The surface that this antibody Fv covers on ApaG, a Co2+/Mg2+ efflux protein from Deinococcus, is made of β-strands, their neighboring loops and a short helix. It offers a mixture of aromatic, aliphatic and charged side chains.

The target sequence, which may be one domain of the protein, is: MPRPAPPYQSAALPVRVTVHAQAHHLPQYSRPEGQCFAYVVRLENEDDQTWRLISRYWLITDSKGRCTEVEGEGVVGQQPLLAAGAVFVYDSFVTVPDAPARMAGHYIMENAWGERCQVEISAFRLVVDERLLN

The starting design is: VH: QVQLVQSGAEVKKPGASVKVSCKASGYTFTGGYMNWMRQAPGQGLEWMGWINTEQGVPTYADKFQGRVTFTLDTSISTAYMELSRLRSDDTAVYYCARNTGLSPSSGYFSIWGQGTLVTVSS VL: DVVMTQSPLSLPVTLGQPASISCRSSQSVRIYRGIDRLHWYLQKPGQSPQLLIYEVSNRASGVPDRFSGSGSGTDFTLKISRVEAEDVGVYYCMQSAYIPITFGQGTKLEIK

Here is the predicted structure of the unmutated complex.
Amino acid sequence: MPRPAPPYQSAALPVRVTVHAQAHHLPQYSRPEGQCFAYVVRLENEDDQTWRLISRYWLITDSKGRCTEVEGEGVVGQQPLLAAGAVFVYDSFVTVPDAPARMAGHYIMENAWGERCQVEISAFRLVVDERLLN
Amino acid sequence: QVQLVQSGAEVKKPGASVKVSCKASGYTFTGGYMNWMRQAPGQGLEWMGWINTEQGVPTYADKFQGRVTFTLDTSISTAYMELSRLRSDDTAVYYCARNTGLSPSSGYFSIWGQGTLVTVSS
Amino acid sequence: DVVMTQSPLSLPVTLGQPASISCRSSQSVRIYRGIDRLHWYLQKPGQSPQLLIYEVSNRASGVPDRFSGSGSGTDFTLKISRVEAEDVGVYYCMQSAYIPITFGQGTKLEIK
């Protein structure tokens, strides 16, 4: 059962941190019981202030509707600090029992004054044959 | 300091099971893969499989499929390997290991546990 | 499965002299973005393996610059420019491009 994201409110300005994610099928790491994908994430701070990435949340939904939640501090063992205009890129693995699947989620970010916000990660697809997607 | 500390040596009879623990400290436990290897006395290294520490999803080498189970307890930053229906040729040192860094998908093992000797004898 | 073949399996070396270890894979060890997934480990006597070189030629943190790796395709080499007493142990190459992840047989380096 997926855990809901904690509610955050910003009564001030919209946070301008954008997230782009792309997945690549890894047939070499895949087995009949599960398909492995590398996903590459790019965060860009288009805001005027510095934001630190505090934690991540992922909801992964496979083709049969089975959900997996992933939650934890930072990404790849870091809580990167993104100054105005900074870009941070990382990758990781995900395995799903059935493709196609979808990943979506959010990051919790914190500014220099300790104010926190939730930055959404738009859903992206995990598909086995990328050549069929054009 | 980053380290993986494994449980102590075990002596087992054929047909039994063994469960080895691997406790992580000094870094964020979730993110990447925990790998399990073994090394029979005087022999080389053999990969047994890995478990995704974000999802808890294991992948086993075919040789061990059906006899090995990998699990996690993320609340105490610990991974477990359980090998069942032990045979004398399962006598080996068992290691946990993982990548730490920007790309867990690279698949090399930067941190290793100290090893756990499992002896299977009649 | 990808078979990793090391040569030589036993390597006696005089202190201060160079050493070279060959590793050959039964197929290419690339999976995406052109990176060869070939790595080297040293297991000193009585110790766990430790990472020396990752992705062919990158030294792991704390590894002296006398260690270097090279190669591409299916042929890879680890070199030690001047062997020291602390270099004694068994060296393994490993591929991580395919599961199961596989190791070479090991090369035992010892001082003559």

Residues are numbered sequentially along each chain, without an antibody numbering scheme. Binder residues are marked VH or VL, and all others belong to the target. Every structure and outcome here is a computed prediction, and none has been tested by experiment.

In the starting model, VH lies mainly over the strands, where it meets Arg56, Asp91 and Phe93, while VL gathers around Gln28 and Tyr29 of the helix. Each round applies one or two swaps to the running best, initially the starting design, and is judged against it.

Round 1 swaps VL alanine 97 to lysine in CDR-L3, and the variant is inferior by the score. The alanine only brushes Gln28 and Tyr29, and with lysine the Fv cannot be placed reliably on the target. A long, charged side chain may be hard to accommodate so near the helix.

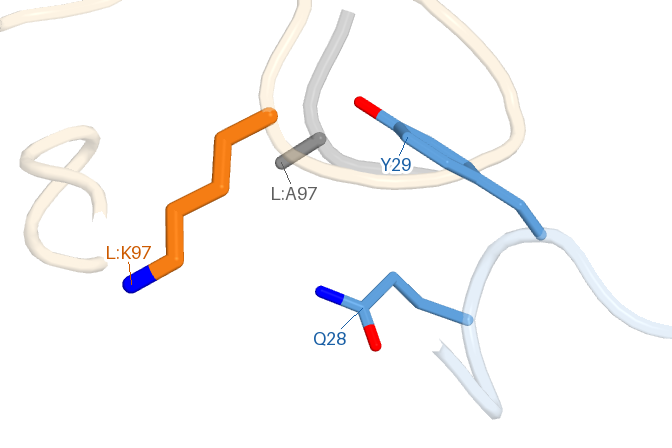
VL alanine 97 to lysine beside Gln28 and Tyr29, with the old side chain in gray, the new one in orange and target residues in blue. Dashes in these pictures mark polar contacts in a single prediction; a bond that most other predictions lack is treated as absent in the text.

Round 2 changes VL isoleucine 99 to glutamine, also in CDR-L3, and is predicted to be harmful. The isoleucine rests against Tyr29 and Arg31 while its backbone hydrogen-bonds to the backbone of Gln28. The variant yields no trustworthy model, but a flexible, polar side chain is plausibly a poor substitute for branched hydrocarbon against an aromatic ring.

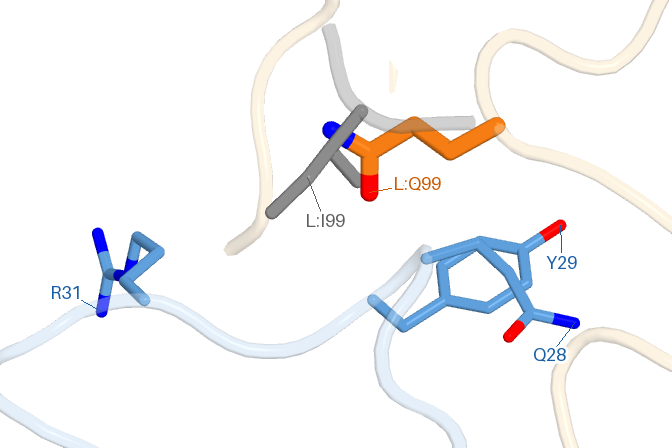
VL isoleucine 99 to glutamine, with Gln28, Tyr29 and Arg31 of the target.

Round 3 combines VH threonine 28 to valine in CDR-H1 with VL isoleucine 99 to glutamine, and the calculation disfavors the pair. The threonine only grazes Glu73 and Gly77, and the new contacts are uncertain. Since the glutamine is unfavorable alone, this result says little about the valine.

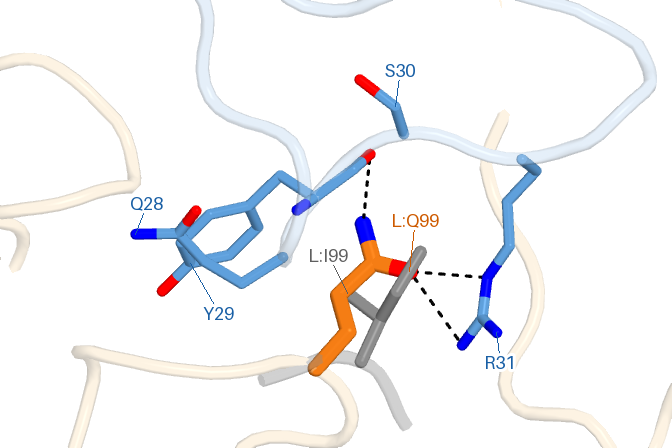
VL isoleucine 99 to glutamine in the double variant, near Gln28, Tyr29, Ser30 and Arg31.

In round 4, VH glutamate 54 to serine in CDR-H2 gives lower predicted affinity. The glutamate forms a salt bridge with Arg56, hydrogen-bonds to Tyr39 and lies against Val70. The variant has no dependable binding geometry, probably because serine lacks the charge and reach to pair with the arginine.

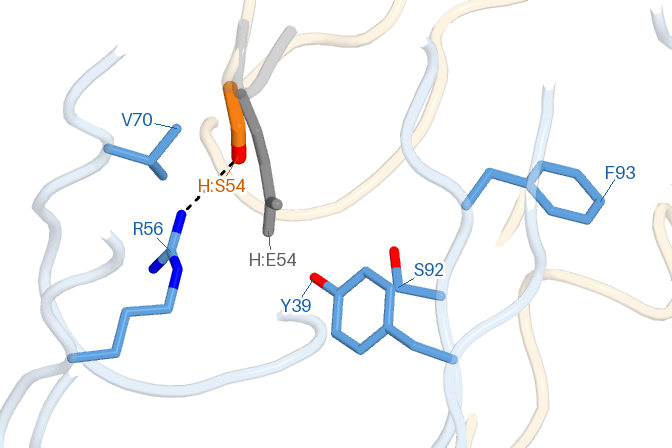
VH glutamate 54 to serine, with Tyr39, Arg56 and Val70 among the surrounding target residues.

Round 5 swaps VL serine 96 to valine in CDR-L3 and is predicted to be deleterious. The serine hydrogen-bonds to Tyr29 through its backbone. Valine could in principle do the same, yet the modelled complex becomes uncertain. Its branched side chain may disturb the loop shape that presents this backbone.

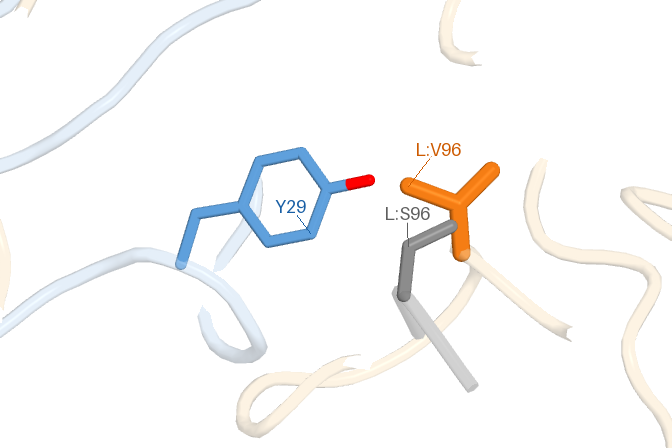
VL serine 96 to valine beside target Tyr29.

Round 6 takes VL serine 96 to leucine, which is inferior by the score. Again the model is too uncertain to show whether the bond to Tyr29 survives. Both replacements are larger than serine and lack its hydroxyl, so the position appears to need small size, polarity or both.

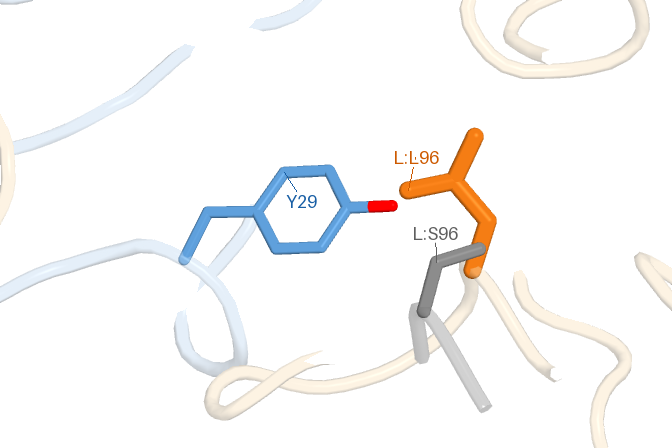
VL serine 96 to leucine beside target Tyr29.

In round 7, VH tryptophan 50 to valine in CDR-H2 is disfavored by the calculation. The broad indole ring touches both Tyr29 on the helix and Phe93 on a strand. Valine is probably too small to span that gap, and the variant finds no convincing placement.

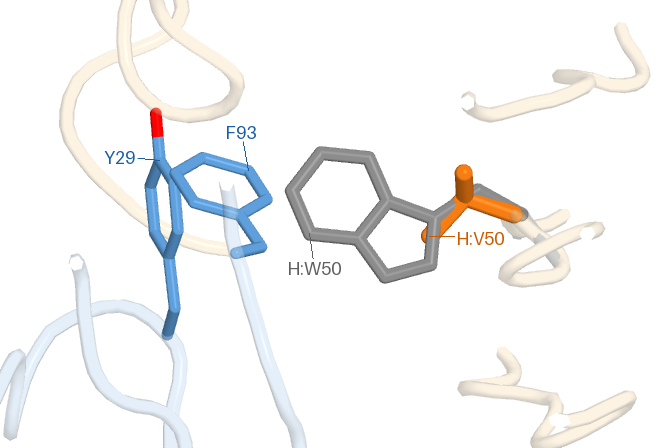
VH tryptophan 50 to valine, laid onto the earlier design's pose, with Tyr29 and Phe93.

Round 8 pairs VH glutamine 55 to serine in CDR-H2 with VH leucine 102 to tryptophan in CDR-H3, and predicted affinity is lower. The glutamine lies against Val94 and hydrogen-bonds to the backbone of Thr95, while the leucine skims a patch that includes Val76, Gln78 and Asp91. No reliable new contacts can be read. Serine may be too short or tryptophan too bulky, and the starting design remains the running best.

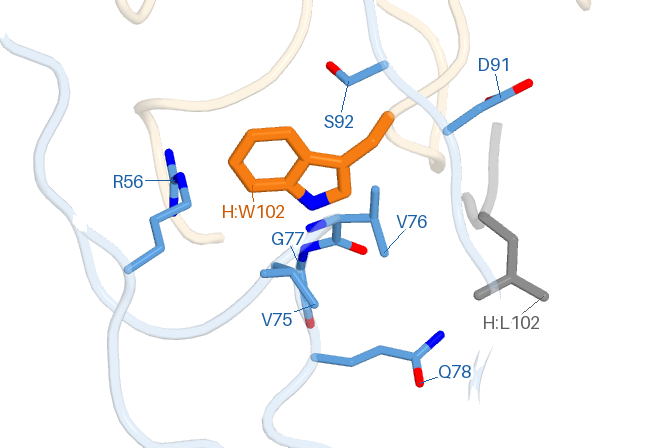
VH leucine 102 to tryptophan, superimposed on the earlier design's pose, near Val76, Gln78 and Asp91.

Round 9 combines VH threonine 28 to isoleucine with VH glutamate 54 to aspartate, and the pair is superior by the score. Where threonine made only glancing contact, isoleucine settles against Glu73 and the loop residues Gly77, Gln78 and Gln79. Aspartate gives up the hydrogen bond to Tyr39 but keeps the Arg56 salt bridge and the contact with Val70. Elsewhere, VH Tyr33 gains a hydrogen bond to the backbone of Phe93, and VL Tyr32 reaches His24.

Read beside round 4, this suggests that charge matters more than length at VH 54. The added packing at VH 28 may supply the gain, although neither swap is tested alone. Both are carried forward.

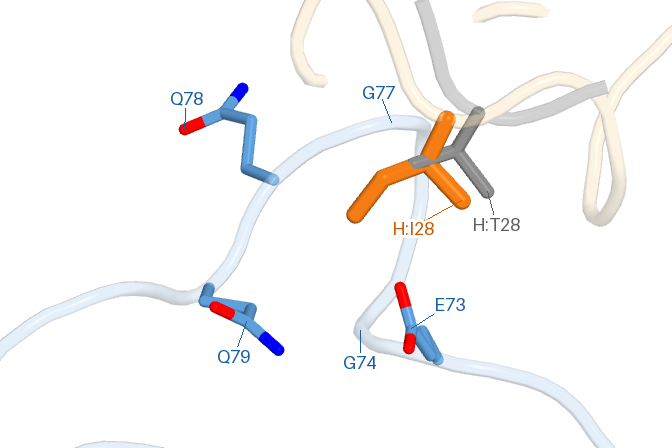
VH threonine 28 to isoleucine, with Glu73, Gly77, Gln78 and Gln79.

Round 10 swaps VH glycine 31 to phenylalanine in CDR-H1 and VH serine 103 to lysine in CDR-H3, and predicted affinity is far lower. The glycine sits at the fringe of Arg56, Val76 and Ser92, and the serine hydrogen-bonds to Asp91. The variant cannot be positioned with confidence. A ring may not fit where glycine had no side chain, or lysine may be too long despite the nearby acid.

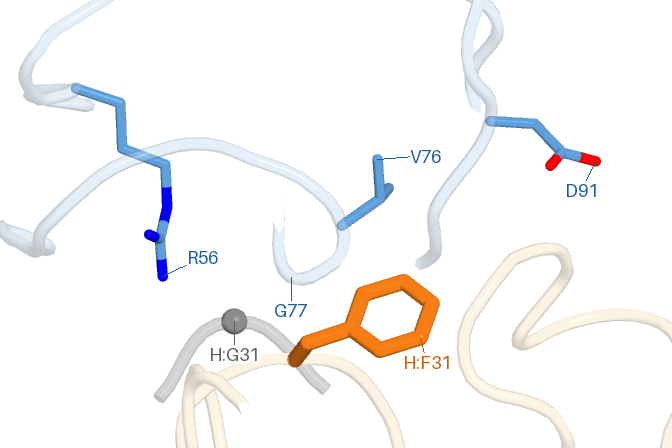
VH glycine 31 to phenylalanine, near Arg56, Val76, Gly77 and Asp91.

In round 11, VL isoleucine 31 to phenylalanine in CDR-L1 is predicted to be beneficial. Isoleucine rests on Gln28 alone, whereas the ring also meets Leu26, Tyr29 and Phe93. The backbones of VL Arg30 and VL Ala97 gain hydrogen bonds to Gln28, while Phe93 loses its backbone bond with VH Tyr33 and its packing with VH Trp50. The gain belongs to this single swap, most likely because a broad aromatic face suits a patch rich in rings and hydrocarbon. It joins the running best.

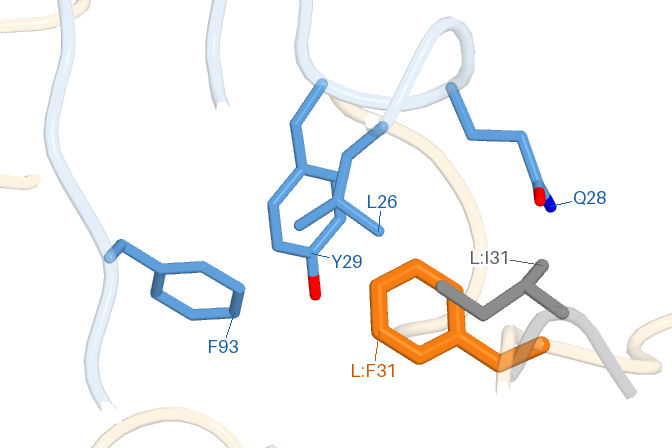
VL isoleucine 31 to phenylalanine among Leu26, Gln28, Tyr29 and Phe93.

Round 12 pairs VH tyrosine 33 to phenylalanine in CDR-H1 with VH serine 103 to asparagine, and the calculation favors the result. The ring still lies against Phe93 without its hydroxyl, while asparagine trades the serine's hydrogen bond to Asp91 for a faint contact. VH Gln55 regains its packing against Val94, and the backbone of framework residue VH Tyr60 loses its bond to Arg31. These contacts do not clearly explain the improvement. Both swaps are kept.

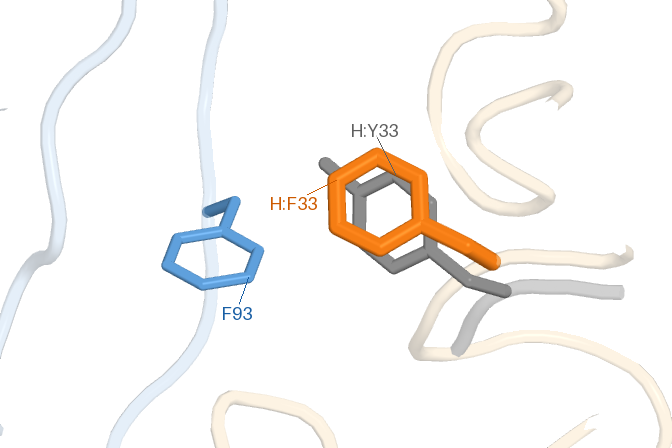
VH tyrosine 33 to phenylalanine beside target Phe93.

Round 13 changes VL arginine 37 to tyrosine in CDR-L1 and VL isoleucine 99 to leucine, a combination predicted to be harmful. The arginine hydrogen-bonds to Tyr29, which the new tyrosine hardly reaches. Leucine stays against Tyr29 but loses the isoleucine's contact with Arg31 and its backbone bond to Gln28. The hydrogen bonds from VL Arg30 to Gln28 and from VL Tyr32 to Asp91 also disappear. The modelled hold of VL seems to loosen broadly, and either swap could be responsible.

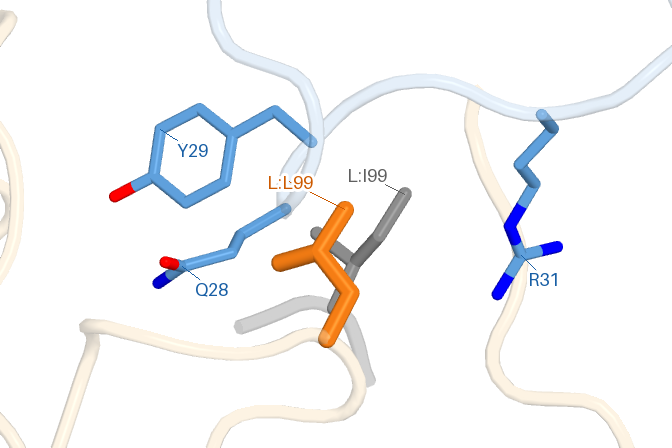
VL isoleucine 99 to leucine, with Gln28, Tyr29 and Arg31.

In round 14, VL isoleucine 101 to phenylalanine in CDR-L3 is inferior by the score. The isoleucine has no consistent contact with the target, whereas the ring reaches Tyr29. VH Trp50 also recovers its packing with Phe93, and VH Tyr60 its backbone bond to Arg31. The contacts do not account for the outcome, a reminder that adding them need not improve a design.

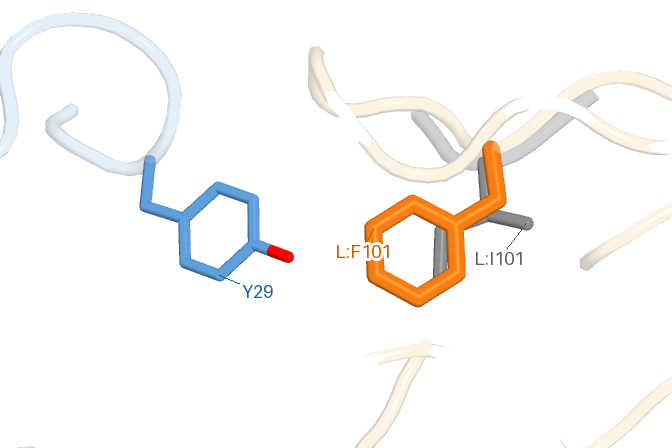
VL isoleucine 101 to phenylalanine beside target Tyr29.

Round 15 combines VH serine 105 to asparagine in CDR-H3 with VL arginine 33 to lysine in CDR-L1, and is predicted to be neutral. The serine hydrogen-bonds to Asp91 and touches Phe93. Asparagine keeps the Phe93 contact and bonds to Ser92 and the backbone of Asp91, while lysine preserves the arginine's salt bridge with Asp91. The backbone bond from VH Tyr60 to Arg31 returns. Similar chemistry appears to do similar work, and the running best is unchanged.

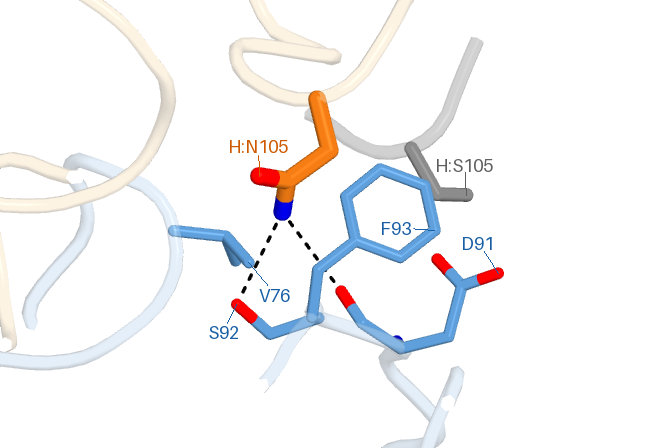
VH serine 105 to asparagine, with Val76, Asp91, Ser92 and Phe93.

Round 16 swaps VL arginine 33 to asparagine and VL isoleucine 99 to leucine, and the pair is disfavored by the calculation. The shorter, uncharged asparagine loses the Asp91 salt bridge and makes no lasting contact in its place. Leucine keeps the Tyr29 contact and, this time, the backbone bond to Gln28, but again misses Arg31. VH Pro104 gains packing against Ser92. Comparison with round 15 suggests a role for positive charge at VL 33, although the leucine may share the cost, and neither swap is kept.

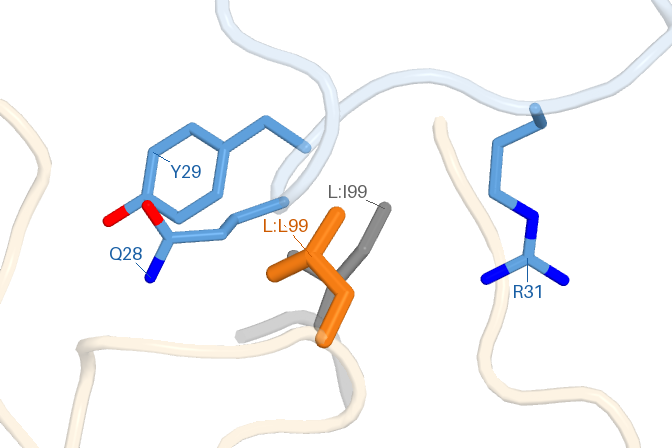
VL isoleucine 99 to leucine in this double variant, near Gln28, Tyr29 and Arg31.

The best design overall is that of round 12, which is far superior to the start by the score. It carries VH threonine 28 to isoleucine, VH tyrosine 33 to phenylalanine, VH glutamate 54 to aspartate, VH serine 103 to asparagine and VL isoleucine 31 to phenylalanine.

Its sequence is: VH: QVQLVQSGAEVKKPGASVKVSCKASGYIFTGGFMNWMRQAPGQGLEWMGWINTDQGVPTYADKFQGRVTFTLDTSISTAYMELSRLRSDDTAVYYCARNTGLNPSSGYFSIWGQGTLVTVSS VL: DVVMTQSPLSLPVTLGQPASISCRSSQSVRFYRGIDRLHWYLQKPGQSPQLLIYEVSNRASGVPDRFSGSGSGTDFTLKISRVEAEDVGVYYCMQSAYIPITFGQGTKLEIK

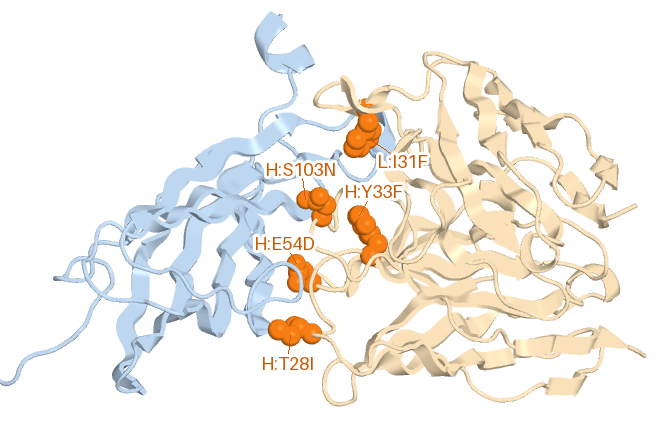
The whole final complex, with the target in pale blue, the binder in pale orange and the side chains that differ from the start as orange spheres.

Around the target's helix and nearby Phe93, the predictions favor aromatic and branched hydrophobic side chains: phenylalanine at VL 31, tryptophan at VH 50 and isoleucine at VL 99, each supported by a single swap. The best model also places rings at VH 33 and VL 32, and bonds VL Arg37 to Tyr29. Small residues are preferred at VL 96 and VL 97, whose backbones bond to Tyr29 and Gln28.

Across the strands, the predictions favor complementary charge and polarity: an acid at VH 54 facing Arg56 and, on the evidence of paired swaps, a base at VL 33 and a small polar residue at VH 105 facing Asp91. Isoleucine at VH 28 appears to suit the loop around Gly77, with the same caution. They argue against removing those charges, shrinking VH 50, making VL 99 polar, or adding bulk at VL 96, VL 97 or VL 101. Large residues at VH 31, VH 102 and VH 103 are also suspect, though each is seen only alongside another swap.